The target is a DUF4325 domain-containing protein from Lachnospiraceae, and the sequence used may be a single domain of it.

Target sequence: MVNIEIRIDVPDNVSIVAGPGPGRDAYKRNKHVIDIDCMNIISFPAHVNRIIGSFFTGFFEELRKNMTPGEIKEHFAFEESMQCYESAMQAFNKYIADNE

Starting antibody Fv: VH: EVQLVESGGGLVQPGGSLRLSCAASEFTIDEFDMSWVRQAPGKGLEWVSVISTDGETYYADSVKGRFTISRDNSKNTLYLQMNSLRAEDTGVYYCARDFWNLLDYWGQGTLVTVSS VL: DIQMTQSPSSLSASVGDRVTITCQASQDEDFLVNWYQQKPGKAPKLLIFDFSTLHTGVPSRFSASGSGTDFTFTISSLQPEDIATYYCHQVLDDTHTFGQGTRLEIK

Predicted structure:
Amino acid sequence: MVNIEIRIDVPDNVSIVAGPGPGRDAYKRNKHVIDIDCMNIISFPAHVNRIIGSFFTGFFEELRKNMTPGEIKEHFAFEESMQCYESAMQAFNKYIADNE
Amino acid sequence: EVQLVESGGGLVQPGGSLRLSCAASEFTIDEFDMSWVRQAPGKGLEWVSVISTDGETYYADSVKGRFTISRDNSKNTLYLQMNSLRAEDTGVYYCARDFWNLLDYWGQGTLVTVSS
Amino acid sequence: DIQMTQSPSSLSASVGDRVTITCQASQDEDFLVNWYQQKPGKAPKLLIFDFSTLHTGVPSRFSASGSGTDFTFTISSLQPEDIATYYCHQVLDDTHTFGQGTRLEIK
């Protein structure tokens, strides 16, 4: 099965990724690549060290119209080698739990 | 360099209306969230409203139902329609560009005075 | 709604002094905290964003820190050009709140 790579573009001086606005923008830029029948692997640049769950509120806003939190969890994962992996997983798991 | 120029301020009576404009140069306004921030004479900054890149709008409680933020992308201009004005709306109104949760560029402001 | 309470509301200090301004959020949320400088008659200017990151071109004598509800802004050695009003600022879910400001004067 082919994994889809979703690389989030983050300004060089921004190390904390947060907010529904940036989340919606990131979805908009990547929606043509996202395939809900595949595993979508999200990565953030190496200079990012922290993810706040409000980013995922914006990123998944459109998908949540037709997908449950469980379905999102089944089709999205994170690049394990990225600097902010633990922060992204913690923020994502909390986002999923809060919306179940 | 990025520039934001506000206009449309002036003297208006309570209950009146006024429309502010903010002309942007060196960037396209629909690529960034855009905010209005105001400052009453001798007082601190108060955020008023934002319009997001996809056109969603949010307002401070003090102006909900009275103020409408909008933009015209063909003119690269942000607007604030202010209705039912009150004395406490008096102040300098700044437009500001929002980039990744930062108000990174501000205009010089336009004065609104609401007085009988 | 999150309120940001700054302290003190004004202060006077000598050139070379260490200056500290505090800001307290009314509740702990997933907001970001920024700091702005406003000189008389001018628009505000971003100094520090995302709790502690200096904006481009901002001198290293400026710093900030904090977590939870308590945030601190520091000028390590006050300079004459630092006369201004300083604002803490929070952003959460596309909405913004400023503290009431701290007016800083040279003795």

The site spans a largely hydrophobic loop from Asp9 to Gly19, a helix carrying Arg24, Asp25 and Lys28, and a patch around Arg50 and Ile52. Binder residues are marked HC (heavy chain) or LC (light chain), and unmarked residues are the target's. Numbering is sequential along each chain, not by an antibody scheme. All structures and binding effects here are computed, not measured. The starting Fv is the first lead.

## Round 1

The edits are HC Y58K with LC F51L, D93Q and D94T. LC Asp94 forms a salt bridge with Arg24, hydrogen-bonds to the Gly21 backbone and rests on Pro20. LC Phe51 lies against Ile16, while HC Tyr58 and LC Asp93 only graze the target.

The variant comes out far behind in the prediction. It cannot be placed reliably on the target, so the lost salt bridge is only a possible cause.

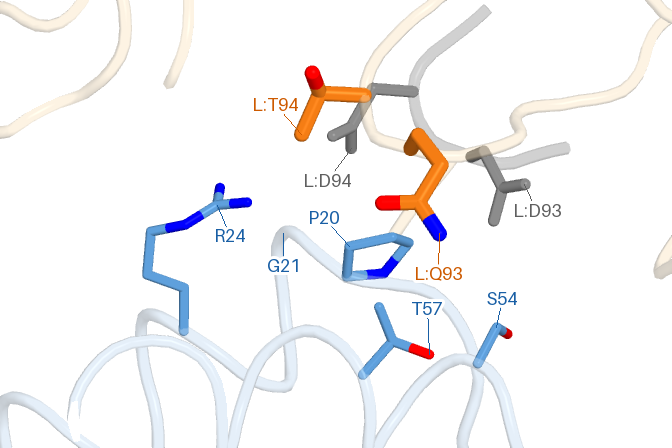
LC D94T and D93Q near Pro20, Gly21 and Arg24, with old side chains gray, new ones orange and target residues blue. Each close-up shows one of several predicted models, with close polar atoms joined by dashes; some don't hold up in repeat predictions, and the text doesn't count them.

## Round 2

HC F99R and W100Y alter CDR-H3. HC Phe99 contacts Pro11, and HC Trp100 spreads across Val10, Pro11, Val14, Val17 and Pro22.

The calculation strongly disfavors the pair. HC Arg99 still meets Pro11, and HC Tyr100 bonds to the Asp9 backbone but loses Val10 and Val17. The smaller ring probably covers this hydrophobic patch less well, though the new charge may also cost something.

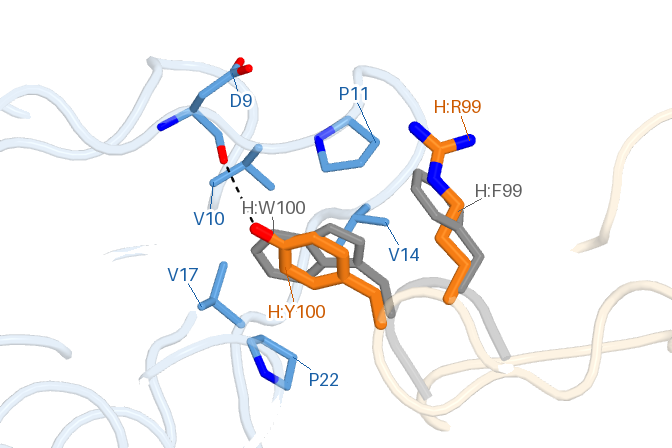
HC W100Y and F99R beside Asp9, Val10, Pro11, Val14, Val17 and Pro22.

## Round 3

HC E31D, D33W and Y58F join LC D93T. HC Glu31 and HC Asp33 have no stable contact, HC Tyr58 brushes Arg24, and LC Asp93 brushes Pro20 and Ser54.

The set is predicted to weaken binding. HC Trp33 settles against Gly21, and both it and HC Thr53 hydrogen-bond to Asp25. These gains leave the result unexplained.

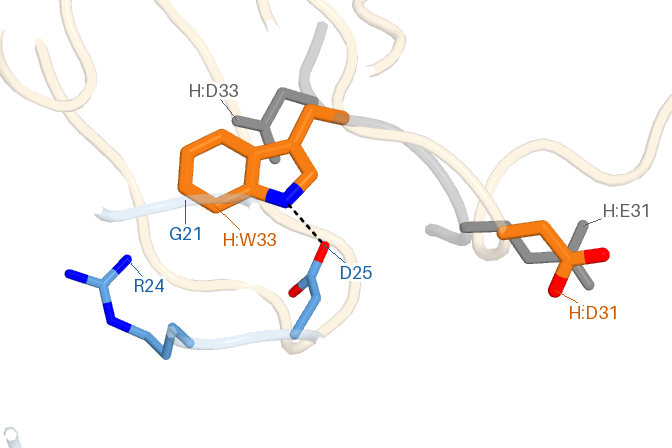
HC D33W and E31D, shown with Gly21, Arg24 and Asp25.

## Round 4

HC W100V shrinks the residue covering the valine and proline patch, and LC D94E lengthens the acid paired with Arg24.

In the prediction, this design falls far behind the current lead. No trustworthy pose emerges; lost hydrophobic surface or a misplaced carboxylate could be responsible.

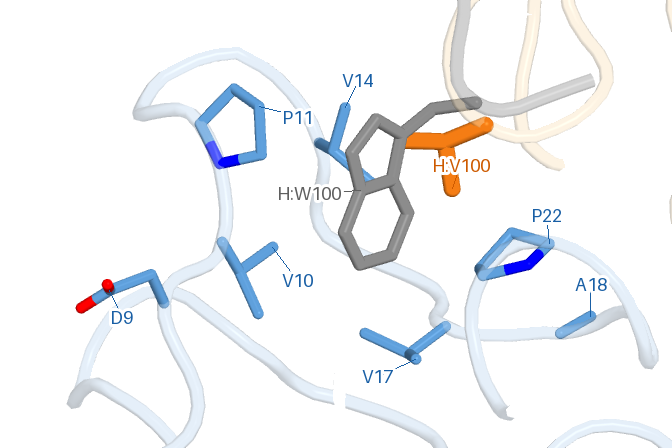
HC W100V against Val10, Pro11, Val14, Val17 and Pro22.

## Round 5

HC D33E comes with LC T53K, L92Y and H96P. Of the old residues, only LC Thr53 reaches the target, lightly, at Asn13.

The calculation favors the combination, and all four edits enter the current lead. HC Glu33 meets Gly21 and forms a salt bridge with Arg24, while LC Lys53 hydrogen-bonds to Ser15 and the Asn13 backbone. LC Tyr92 makes faint contact and LC Pro96 none. Among other shifts, LC Asp30 gains a salt bridge with Arg50. Longer side chains reaching polar partners plausibly help, though no edit is isolated.

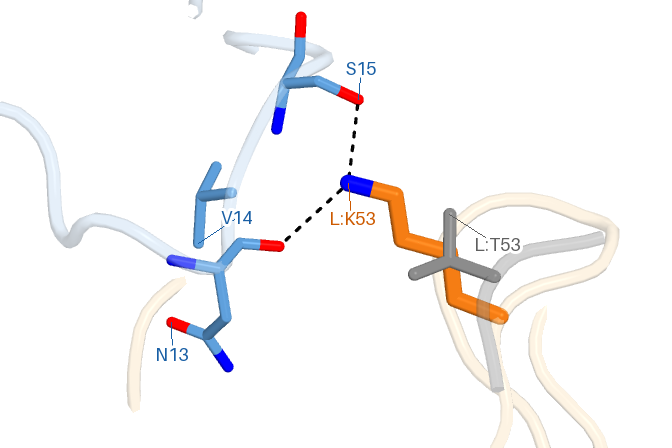
LC T53K next to Asn13, Val14 and Ser15.

## Round 6

This round combines HC D30R and E33D with LC D93W and D94P. HC Glu33 and LC Asp94 both pair with Arg24; HC Asp30 skims Lys28, and LC Asp93 skims Pro20.

Binding is predicted to weaken. LC Trp93 leans on Pro20, but both salt bridges to Arg24 disappear, which probably outweighs that contact.

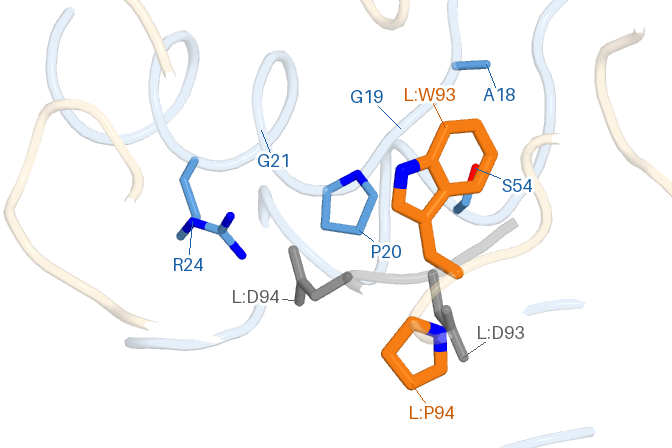
LC D94P and D93W around Pro20, Gly21 and Arg24.

## Round 7

The edits are LC D30A and Y92F. LC Asp30 pairs with Arg50 and sits against Ile52, whereas LC Tyr92 only grazes Pro20 and Ser54.

They are heavily disfavored by the calculation. LC Ala30 loses both partners, while LC Phe92 behaves like the tyrosine. The missing acid is the likelier cause.

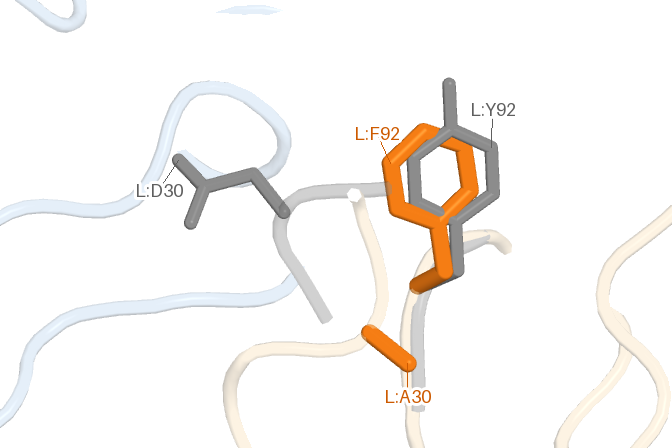
LC D30A and Y92F, with the old binder laid onto the new pose and no target residue near enough to draw.

## Round 8

HC Y58F removes a hydroxyl and HC F99Y adds one. HC Tyr58 lies along Arg24 and hydrogen-bonds to it and to Glu61; HC Phe99 rests on Pro11.

The pair comes out ahead in the prediction and is carried into the current lead. Both rings keep their packing, HC Asp54 moves against Arg24, and HC Glu56 gains a salt bridge to that arginine, although close to Glu61. This rearrangement may repay the lost hydrogen bonds. HC Y58F was also in the disfavored round 3 set, so its own effect is uncertain.

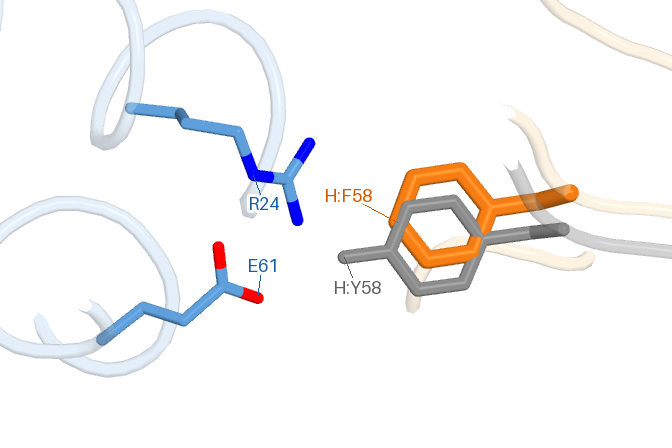
HC Y58F beside Arg24 and Glu61.

## Round 9

HC F58W accompanies LC D50E and D93K. HC Phe58 contacts Arg24, LC Asp50 contacts Ile16, and LC Asp93 just reaches Pro20.

The prediction is about level, so the current lead stays. HC Trp58 keeps Arg24, and LC Glu50 adds hydrogen bonds to Ser15 and the Ile16 backbone. Losses elsewhere, including the bond from HC Thr53 to Asp25, may cancel the gain.

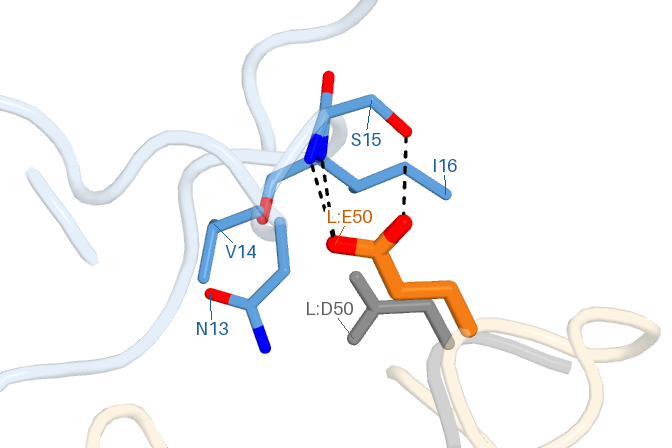
LC D50E along Asn13, Val14, Ser15 and Ile16.

## Round 10

HC T53N changes a hydrogen-bond partner of Asp25, and LC D30K reverses the charge facing Arg50 and Ile52.

A large weakening of binding is predicted. HC Asn53 preserves its bond, but LC Lys30 cannot pair with Arg50, and LC Phe51 slips off Arg50 and Ile52. As in round 7, removing this acid appears costly.

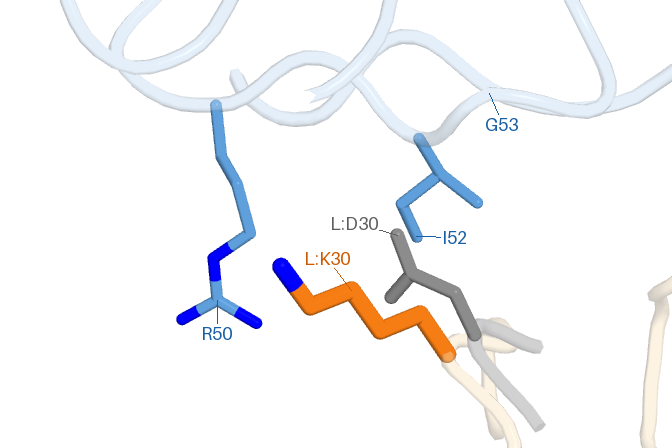
LC D30K near Arg50, Ile52 and Gly53.

## Round 11

The edits are HC S52N and F58G with LC L32F and K53D. HC Ser52 grazes Arg24 and HC Phe58 presses against it. LC Leu32 covers Ile16 and Ala18, and LC Lys53 bonds to Asn13 and Ser15.

The calculation puts this variant far behind. HC Gly58 leaves Arg24 and LC Asp53 loses the hydrogen bonds, while the other two positions keep their contacts. Those losses seem the most likely reason.

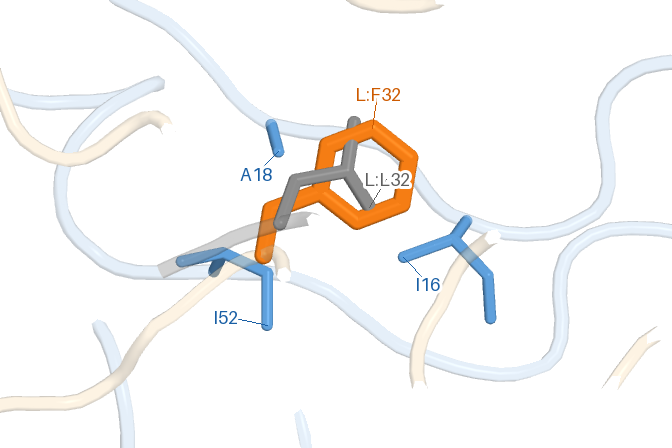
LC L32F among Ile16, Ala18 and Ile52.

## Round 12

HC T53K, Y99L and N101T come with LC D94Q. HC Thr53 bonds to Asp25, HC Tyr99 rests on Pro11, HC Asn101 bonds to the Ala18 backbone, and LC Asp94 pairs with Arg24.

Together they are predicted to weaken binding greatly. HC Lys53 gains a salt bridge with Asp25 but sits near the like-charged Arg29. HC Leu99 loosens from Pro11, HC Thr101 drops the backbone bond, and LC Gln94 loses the salt bridge. Any of these could contribute.

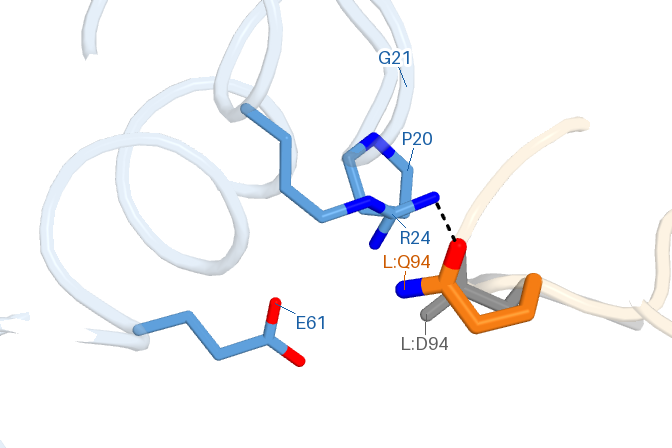
LC D94Q with Pro20, Gly21, Arg24 and Glu61.

## Round 13

HC D54G joins LC F51T, K53T and P96Q. HC Asp54 touches Arg24, LC Phe51 spans Ile16, Arg50 and Ile52, and LC Lys53 bonds to Asn13 and Ser15. LC Pro96 has no lasting contact.

The set is disfavored by the calculation. Neither new threonine engages the target, suggesting that both are too short, and HC Glu56 loses its salt bridge to Arg24.

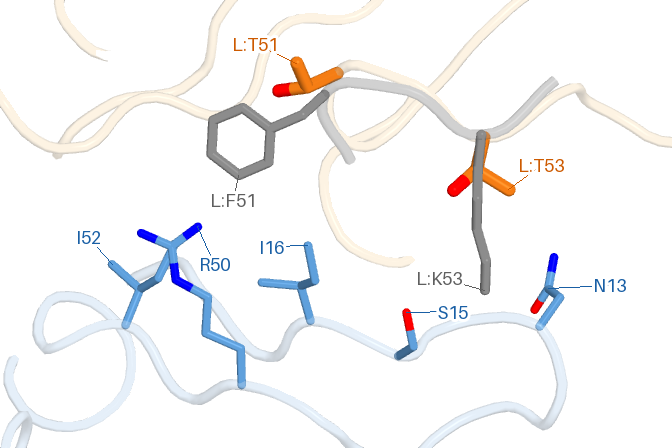
LC F51T and K53T opposite Asn13, Ser15, Ile16, Arg50 and Ile52.

## Round 14

HC S52T and F58Y are combined with LC L32K and V91I. Both old HC residues border Arg24, LC Leu32 lies on Ile16 and Ala18, and LC Val91 skims Gly19.

This design comes out far behind in the prediction. LC Lys32 keeps the packing and bonds to the Ile16 backbone, but a charge on this nonpolar surface may carry a desolvation penalty. HC Tyr58 bonds to Arg24 again, while HC Glu56 loses its salt bridge there.

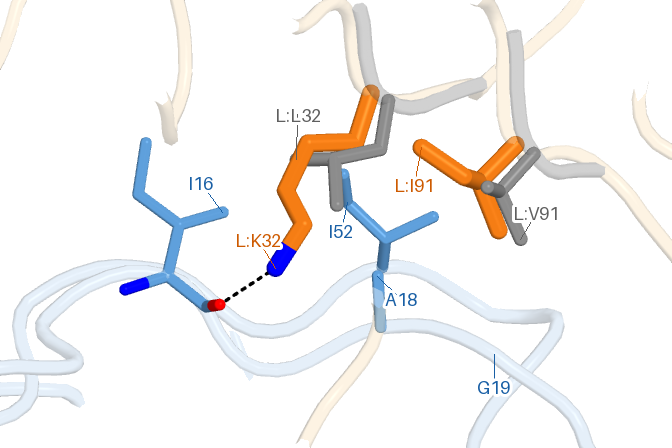
LC L32K and V91I near Ile16, Ala18, Gly19 and Ile52.

## Round 15

The edits are HC F58L with LC F49L and D50E. HC Phe58 contacts Arg24, framework residue LC Phe49 brushes Asn13, and LC Asp50 contacts Ile16.

Predicted binding is essentially unchanged, and the edits are not kept. LC Glu50 repeats its round 9 hydrogen bonds, perhaps offset by looser contact with Arg24 from HC Leu58, HC Asp54 and HC Glu56.

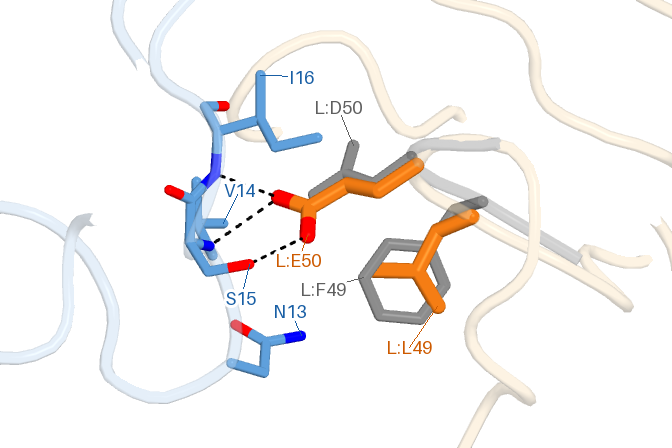
LC D50E and F49L beside Asn13, Val14, Ser15 and Ile16.

## Round 16

HC D54A, Y99T and N101G accompany LC L32I. The old HC residues touch Arg24, Pro11, and Ala18 with Pro22, respectively. LC Leu32 covers Ile16 and Ala18.

The calculation finds little difference, leaving the current lead in place. HC Gly101 loses its contacts, but HC Thr99 keeps Pro11, LC Ile32 adds Ile52, and HC Glu56 pairs with Lys28. Gains and losses may balance.

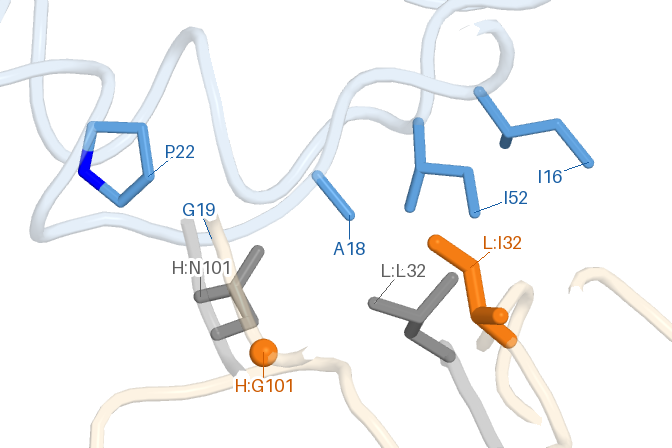
LC L32I and HC N101G around Ile16, Ala18, Pro22 and Ile52.

## Round 17

LC D30K, L32F and Y92T replace the acid paired with Arg50, the leucine on Ile16 and Ala18, and the tyrosine grazing Pro20 and Ser54.

The trio is strongly disfavored by the calculation. LC Phe32 keeps its partners and the LC Thr92 backbone bonds to Ser54. However, the Arg50 salt bridge vanishes and LC Phe51 leaves Arg50 and Ile52, which again points to the lost acid.

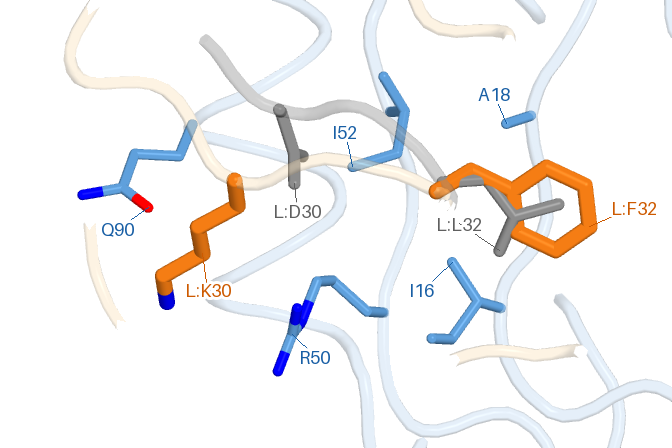
LC D30K and L32F near Ile16, Ala18, Arg50 and Ile52, with the old binder laid onto the new pose.

## Round 18

HC D54E and L102M join LC F31I. HC Asp54 lies against Arg24, HC Leu102 has no stable contact, and LC Phe31 grazes Ile52.

The edits are predicted to strengthen binding, and all three are kept. HC Glu54 forms a salt bridge with Lys28, while HC Met102 and LC Ile31 make only light contact. LC Asp50 gains bonds to the Ser15 and Ile16 backbone, and HC Thr53 loses Asp25. The glutamate's reach may help, but the credit cannot be separated.

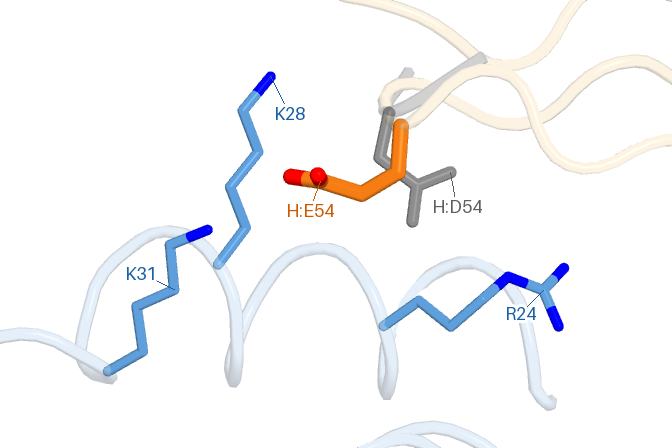
HC D54E beside Arg24, Lys28 and Lys31.

## The resulting design

The round 18 design is the best overall, far ahead of the start in the prediction and with a confidently modelled interface. It carries HC D33E, D54E, Y58F, F99Y and L102M, plus LC F31I, T53K, L92Y and H96P.

Final sequence: VH: EVQLVESGGGLVQPGGSLRLSCAASEFTIDEFEMSWVRQAPGKGLEWVSVISTEGETFYADSVKGRFTISRDNSKNTLYLQMNSLRAEDTGVYYCARDYWNMLDYWGQGTLVTVSS VL: DIQMTQSPSSLSASVGDRVTITCQASQDEDILVNWYQQKPGKAPKLLIFDFSKLHTGVPSRFSASGSGTDFTFTISSLQPEDIATYYCHQVYDDTPTFGQGTRLEIK

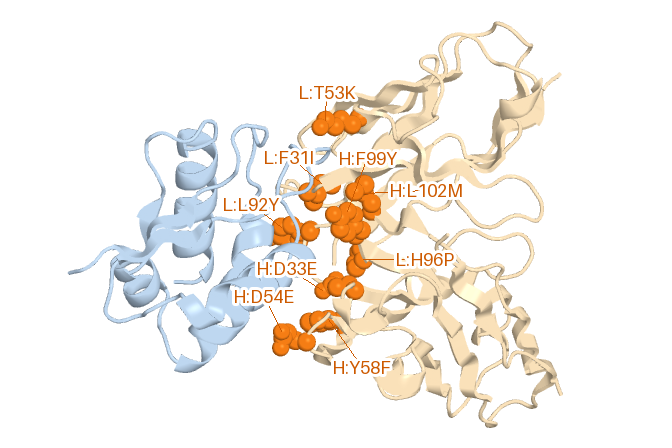
The whole final complex, with the target pale blue, the binder pale orange and side chains that differ from the start as orange spheres.

## What the predictions favor

Because edits always come in groups, these preferences are inferences. The predictions favor acids facing the target's basic residues: LC Asp30 at Arg50, HC Glu33 and LC Asp94 at Arg24, and HC Glu54 at Lys28. Reach seems to matter along with charge.

They also favor nonpolar cover, with HC Trp100 on the valine and proline patch, LC Phe51 across Ile16 and Ile52, and leucine or isoleucine at LC 32. LC Lys53 and LC Asp50 supply hydrogen bonds along the target loop from Asn13 to Ile16. HC 58 appears to accept several large nonpolar side chains beside Arg24.

The changes to avoid are removing the acid at LC 30, replacing LC Asp94, and shrinking HC Trp100, LC Phe51 or LC Lys53. Every variant containing one of these is disfavored by the calculation, even when it gains contacts elsewhere.